Reading the interface between a minibinder and a HIRAN domain

The target is a HIRAN domain-containing protein from Alphaproteobacteria, and the sequence used here may be just one domain of it. The binder is a 66-residue miniprotein with a short strand and three helices.

Target sequence: MAMEKLDGDFRVVRKIKNEIHCKKGRGYTFEIAGEASYQDALLSAVGGKKQENGFKLDKTATLRPDASNPHDANAIAVFIQNRKVGYLRRSDAPIFGAFLKEFGAESAVCNAKIVGGWNDGKGNEGHFGVKLSLSWPPRVAD

Starting binder: SEPIEITEQNLGELFEEYLAIYKRRHGASAALEKAVEYDRLYDEDLEALRDLVMEMIREVRRAEAQ

Modelled complex:
Amino acid sequence: MAMEKLDGDFRVVRKIKNEIHCKKGRGYTFEIAGEASYQDALLSAVGGKKQENGFKLDKTATLRPDASNPHDANAIAVFIQNRKVGYLRRSDAPIFGAFLKEFGAESAVCNAKIVGGWNDGKGNEGHFGVKLSLSWPPRVAD
Amino acid sequence: SEPIEITEQNLGELFEEYLAIYKRRHGASAALEKAVEYDRLYDEDLEALRDLVMEMIREVRRAEAQ
Repeated sequence: MAMEKLDGDFRVVRKIKNEIHCKKGRGYTFEIAGEASYQDALLSAVGGKKQENGFKLDKTATLRPDASNPHDANAIAVFIQNRKVGYLRRSDAPIFGAFLKEFGAESAVCNAKIVGGWNDGKGNEGHFGVKLSLSWPPRVAD
Repeated sequence: SEPIEITEQNLGELFEEYLAIYKRRHGASAALEKAVEYDRLYDEDLEALRDLVMEMIREVRRAEAQ
């Protein structure tokens, strides 16, 4: 069910979202893939500038099936602030997809940390990465 | 023409799509400033966030219509 409102060239639609909260892991050790392709989104999320010792910045991640990739039915995309920042690894994605299906959820949220993004001011720098706090196999938060 | 549909879920996708066009017109520094503002508003005021995205889209579309 959706509520709609016209605003000039736009139709603003509110939908009831069906999301669950993941049980956290023992730390921020769960690795994702593909962050290299989303460095601009990660840069803006930390305030727009790399820093000498990099970042350890707490965020919330949303994990959901990637409807834009018809060639990988199992893909689970990772979003921070509703911008894509990577994907679950291919070995993890089917397991997480089954978890979502078990609970009838469209998406799940978990704690995340943006890491890296260092720049030493001498021509050397590192990419941003994302670590998740996920109990594995995935479970709903208590 | 048809109105653009905006939802909570597609707001980020719309932002990314039009930010790429915005960047080509205004340069990388301006695009980064827009994205930093997007991320700040995401945590603070979702209605203002939607308005920022809508205003950016309007600007991009007017420029392309020239």

The site takes in a target strand running from F10 to V13, a helical patch around D40 to A45, and a loop-to-strand turn at Q81, N82 and R83. All structures and binding outcomes here are computer predictions, not measurements. Each variant is built on, and compared with, the best design so far, called the working design. Substitutions are always in the binder.

1. Problem: In the first helix, L19 grazes target R83. In the second, V36 rests on target S44 and G47, while Y38 hydrogen-bonds to the backbone of target Q81 and leans on R83. With L19->D, V36->T and Y38->W, would the predicted complex be more or less stable? Solution: Much less stable. The variant finds no reliable placement. Two nonpolar side chains turn polar and the tyrosine hydroxyl disappears, and any of these could be responsible.

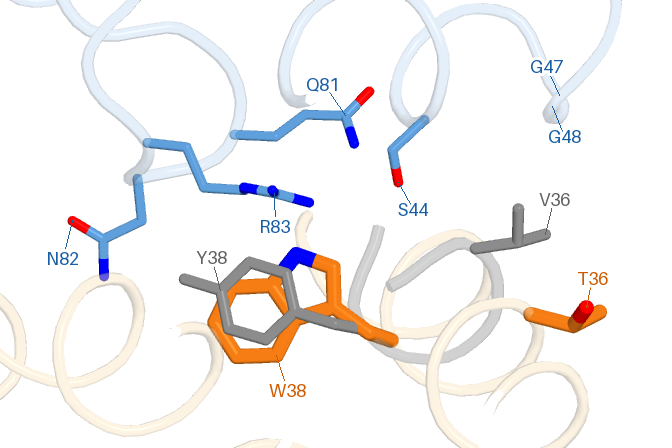
Y38->W and V36->T near target S44, G47, Q81 and R83, with old side chains in gray, new ones in orange and target residues in blue. Each close-up shows one of several predicted models, with close polar atoms joined by dashes; the description keeps to bonds found in a majority of the models.

2. Problem: Y42, in the second helix, lies against target Q81 and N82. Does Y42->T retain, exceed or fall short of the working design's predicted binding? Solution: It falls far short. Threonine makes no lasting contact, and the binder's hydrogen bonds from E8 to target N82 and from Y38 to target Q81 vanish, along with its K23 salt bridge to target D40. The large ring probably seats this whole region.

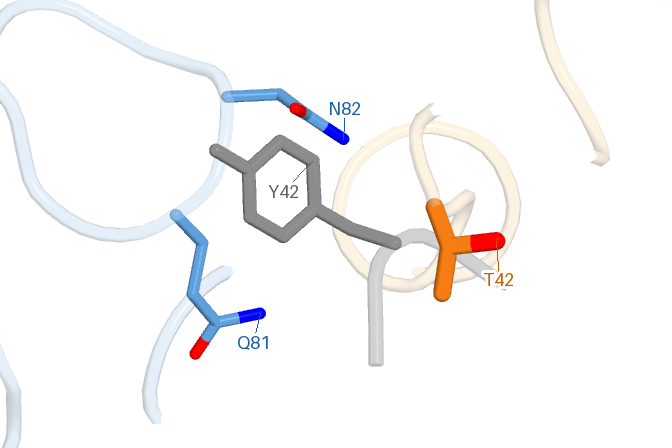
Y42->T beside target Q81 and N82.

3. Problem: Strand residue I6 touches target F10 and pairs its backbone with target R11 and V13. Q9, in the first helix, hydrogen-bonds through its backbone to target N82, and V36 meets target S44 and G47. Do I6->Q, Q9->Y and V36->M weaken the modelled interaction? Solution: Yes, severely. No convincing pose emerges. A polar glutamine beside the target's phenylalanine is a plausible culprit, though the three changes cannot be separated.

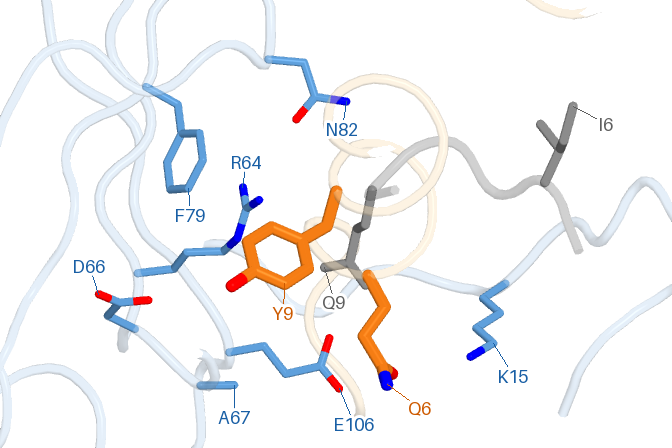
I6->Q and Q9->Y overlaid on the earlier pose, with target K15, R64, F79 and N82 among the residues drawn.

4. Problem: Loop residue T7 sits on target V13. Just beyond it, E8 forms a salt bridge with target K17, and both E8 and Q9 make backbone hydrogen bonds to target N82. Are T7->F, E8->Y and Q9->S a help, a hindrance or neither for predicted binding? Solution: A major hindrance. The binder has no dependable position on the target. Two new aromatic rings may overload the junction between its strand and first helix.

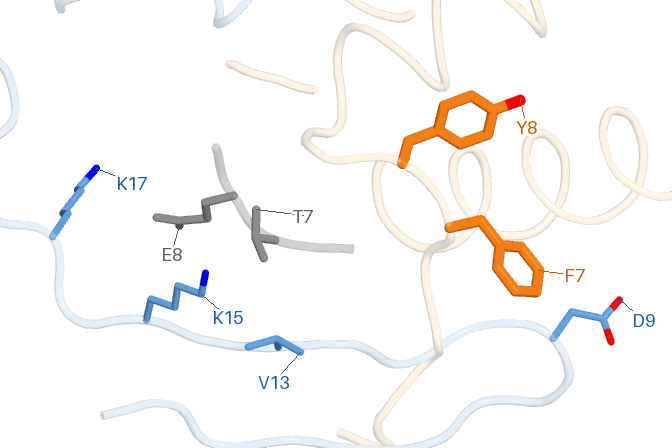
E8->Y and T7->F overlaid on the earlier pose, near target D9, V13, K15 and K17.

5. Problem: E8 reaches target K17 and N82. Y18, in the first helix, has no steady target contact, and A35, in the second, brushes target S44 and R83. What do E8->D, Y18->A and A35->G do to predicted affinity? Solution: They raise it, and this variant becomes the working design. D8 keeps the N82 hydrogen bond but gives up K17, A18 grazes target L6, and G35 keeps its light contacts. Elsewhere, binder E5 gains a salt bridge to target R11, and binder I4 and I21 meet target L6 and M3, while binder R58 loses its bridge to target D7. Smaller side chains may let the binder settle differently, but no single substitution can claim the gain.

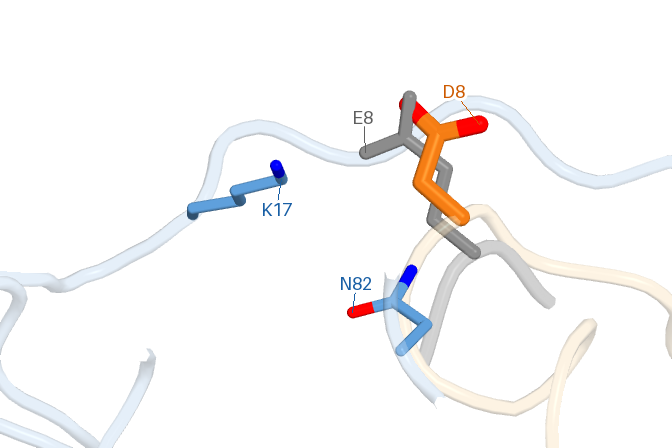
E8->D with target K17 and N82.

6. Problem: E17, in the first helix, touches target K5 and L6 and forms a salt bridge with K5. Would E17->W make the computed complex more or less stable? Solution: Far less stable. Tryptophan finds no lasting partner, and binder I21 and D43 lose their contacts with target M3 and Q81. Its bulk apparently cannot replace a negative charge facing a lysine.

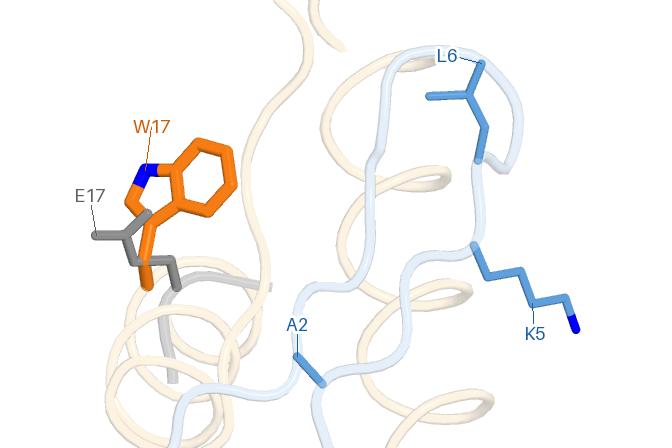
E17->W near target A2, K5 and L6.

7. Problem: In the first helix, N10 has no regular target contact and A18 just reaches target L6. M54, in the third helix, rests on target F10. With N10->A, A18->Y and M54->R, does predicted binding match, exceed or trail the working design's? Solution: It trails badly. R54 still touches F10, and neither A10 nor Y18 holds a target contact. The pose shifts, costing binder Y38 its hydrogen bond to target Q81. Restoring the tyrosine might undo part of the previous gain, but that is not tested alone.

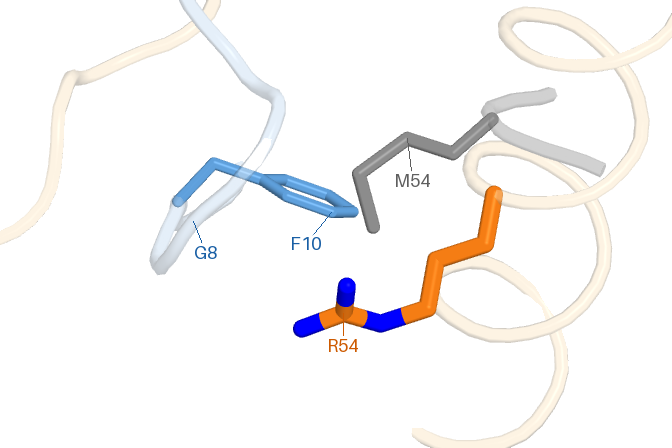
M54->R near target G8 and F10, with the old binder overlaid on the new pose.

8. Problem: E5, on the binder's strand, forms a salt bridge with target R11 and lies against V13. Does E5->Q weaken the predicted interaction? Solution: Yes, greatly. Glutamine only skims those two residues, the binder moves, and its P3, I4 and I21 lose contacts with target R11, L6 and M3. Since the two side chains are nearly the same size, the missing charge is the likely cause.

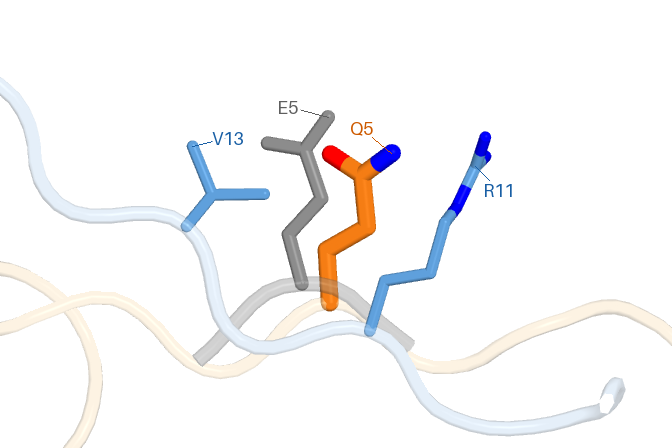
E5->Q beside target R11 and V13.

9. Problem: In the first helix, G12 lightly touches target N82 and L14 grazes target L6. V60, in the third, just reaches target M3 and L6. What is the predicted verdict on G12->L, L14->D and V60->M: help, hindrance or neither? Solution: A serious hindrance, with no trustworthy pose. Those faint contacts explain little. Leucine may not fit where glycine does, or aspartate may disturb the binder's own hydrophobic packing.

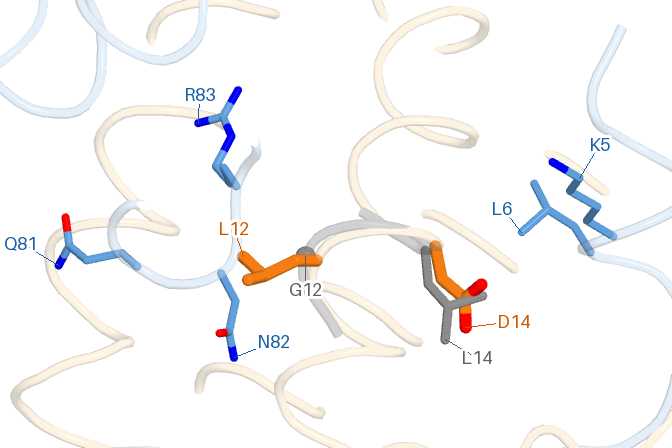
G12->L and L14->D overlaid on the earlier pose, near target K5, L6, Q81, N82 and R83.

10. Problem: D43, in the second helix, hydrogen-bonds to target Q81. What does D43->S do to expected affinity? Solution: It leaves it essentially unchanged, and the working design keeps D43. Serine also hydrogen-bonds to Q81, which suggests that a small polar group is enough here.

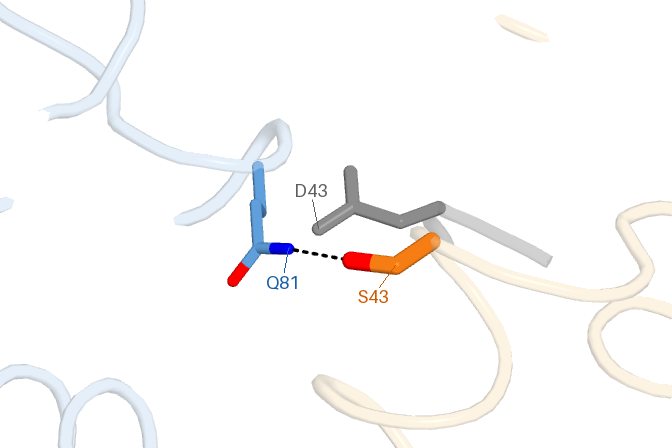
D43->S beside target Q81.

11. Problem: Binder Y42 still lies on target Q81 and N82. Would the modelled complex be more or less stable with Y42->Q? Solution: Much less stable. Glutamine touches Q81 and hydrogen-bonds to its backbone, but no longer packs against N82. Binder Y38 and D39 also lose hydrogen bonds to target Q81 and S44. As with threonine, a smaller polar side chain seems a poor replacement for the broad ring.

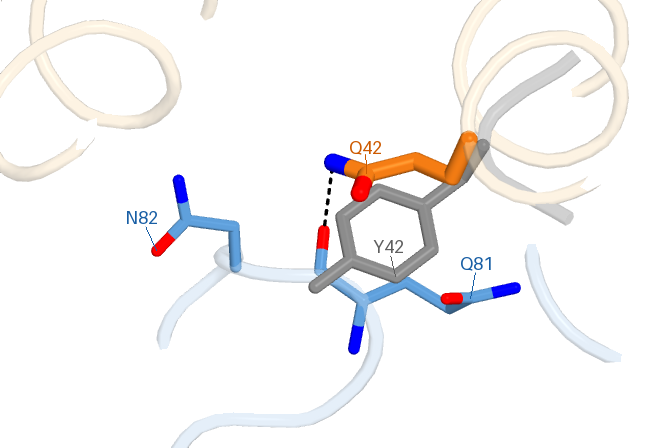
Y42->Q with target Q81 and N82.

12. Problem: D39, in the second helix, hydrogen-bonds to target S44 and the backbone of A45, touches A45 and Q81, and forms a salt bridge with R83. Its own backbone bonds to Q81. Does D39->A retain, exceed or fall short of the working design's predicted binding? Solution: It exceeds it, and becomes the new working design. Alanine keeps only the backbone bond. Binder Y38 now packs against target Q81, and binder R58 regains its salt bridge to target D7 and bonds to that residue's backbone, though a few packing contacts go elsewhere. Perhaps stripping water from the aspartate costs more than its polar contacts repay.

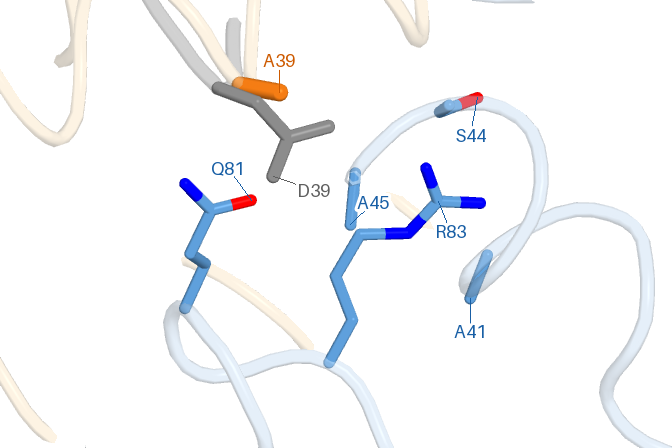
D39->A among target A41, S44, A45, Q81 and R83.

13. Problem: In the first helix, F15 leans on target R83 and E16 forms a salt bridge with it. A39 has its backbone bond to target Q81. Do F15->Y, E16->H and A39->G weaken the computed interaction? Solution: Yes, drastically. The variant has no well-defined pose. Histidine removes a negative partner for R83, and glycine may loosen the second helix, but neither effect is isolated.

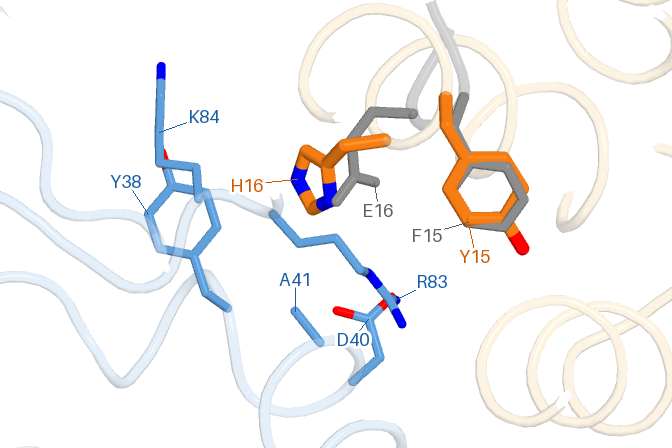
E16->H and F15->Y near the target's Y38, D40, A41, R83 and K84.

14. Problem: Strand residue I4 pairs its backbone with target D9 and R11 and touches F10. E13, in the first helix, brushes target N82, and Y38 engages target Q81 and R83. Are I4->V, E13->Q and Y38->Q predicted to help, hinder or do neither? Solution: Neither, really, so the working design stands. V4 preserves the strand pairing and F10 contact, while Q13 has no steady partner. Q38 still bonds to the Q81 backbone and touches R83, so those roles may matter more than having a ring.

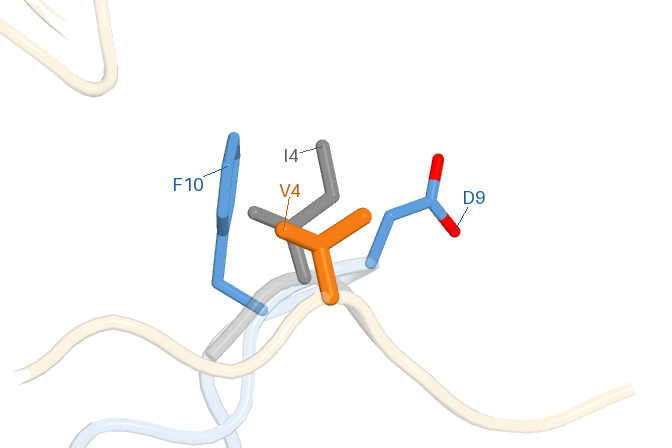
I4->V beside target D9 and F10.

15. Problem: S29 and E33, in the second helix, make no lasting target contact, while M54 rests on target D7 and F10. What do S29->E, E33->A and M54->R do to predicted affinity? Solution: They leave it about the same and are not carried forward. E29 and A33 stay clear of the target. R54 keeps the F10 contact and adds a salt bridge to D7, while binder R58 loses its bond to the D7 backbone. This makes arginine alone a less likely explanation for the loss in variant 7.

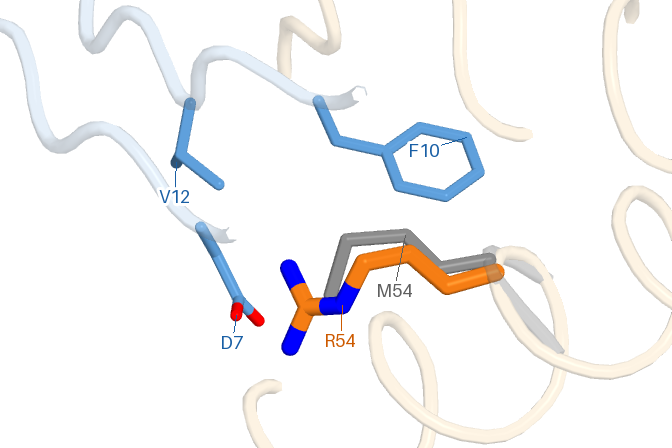
M54->R with target D7, F10 and V12.

16. Problem: Binder F15 lies against target R83. With F15->Y alone, would the predicted complex be more or less stable? Solution: About equally stable, and the working design keeps F15. Tyrosine packs on R83 too, and binder E47 gains a salt bridge to target R14. Either ring appears to serve, which points toward the other two substitutions in variant 13.

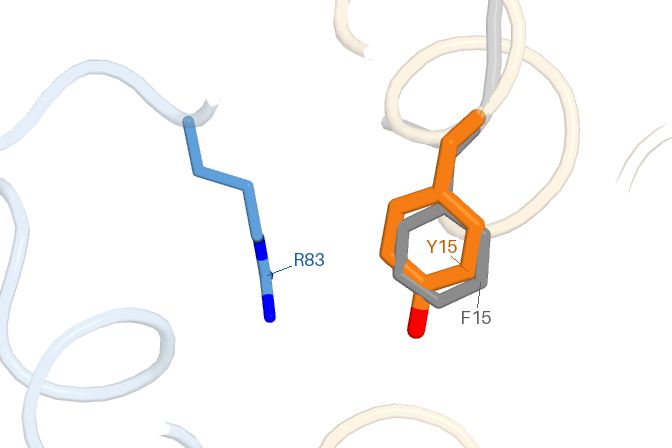
F15->Y against target R83.

The best design overall is variant 12, carrying E8->D, Y18->A, A35->G and D39->A. It is predicted to bind far better than the starting design, with a confidently modelled interface.

Final binder: SEPIEITDQNLGELFEEALAIYKRRHGASAALEKGVEYARLYDEDLEALRDLVMEMIREVRRAEAQ

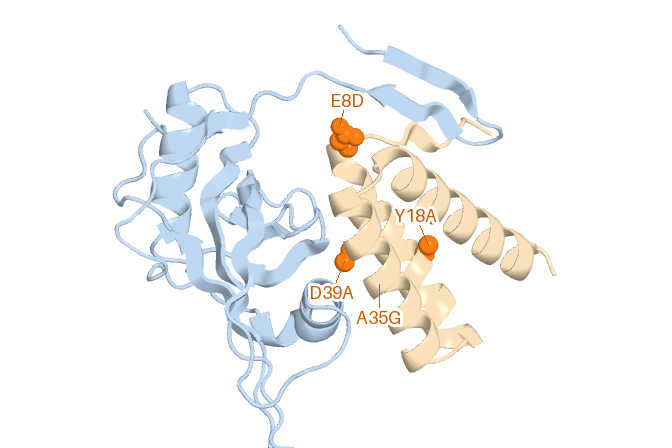
The final complex, with the target in pale blue, the binder in pale orange and side chains that differ from the start as orange spheres.

So what does this target want? The predictions favor a binder strand that pairs with target D9, R11 and V13 through positions 4 and 6, with nonpolar side chains there and at 57 against target F10. Position 54 can meet that ring with methionine or arginine, and R58 pairs with target D7. Acidic residues are favored at binder positions 5 and 17, where the target offers R11, K15 and K5, and tentatively at 16, opposite target R83.

Around target Q81 to R83, the predictions favor tyrosine at binder position 42, phenylalanine or tyrosine at 15, and alanine over aspartate at 39. Hydrogen-bonding side chains suit 38 and 43, with some freedom of choice. The smaller residues at 8, 18 and 35 are supported only as a group. The changes to avoid are neutralizing E5, putting tryptophan at 17 and trading Y42 for a smaller polar residue. Added bulk between positions 7 and 12 also looks risky, although it is only ever tested alongside other substitutions.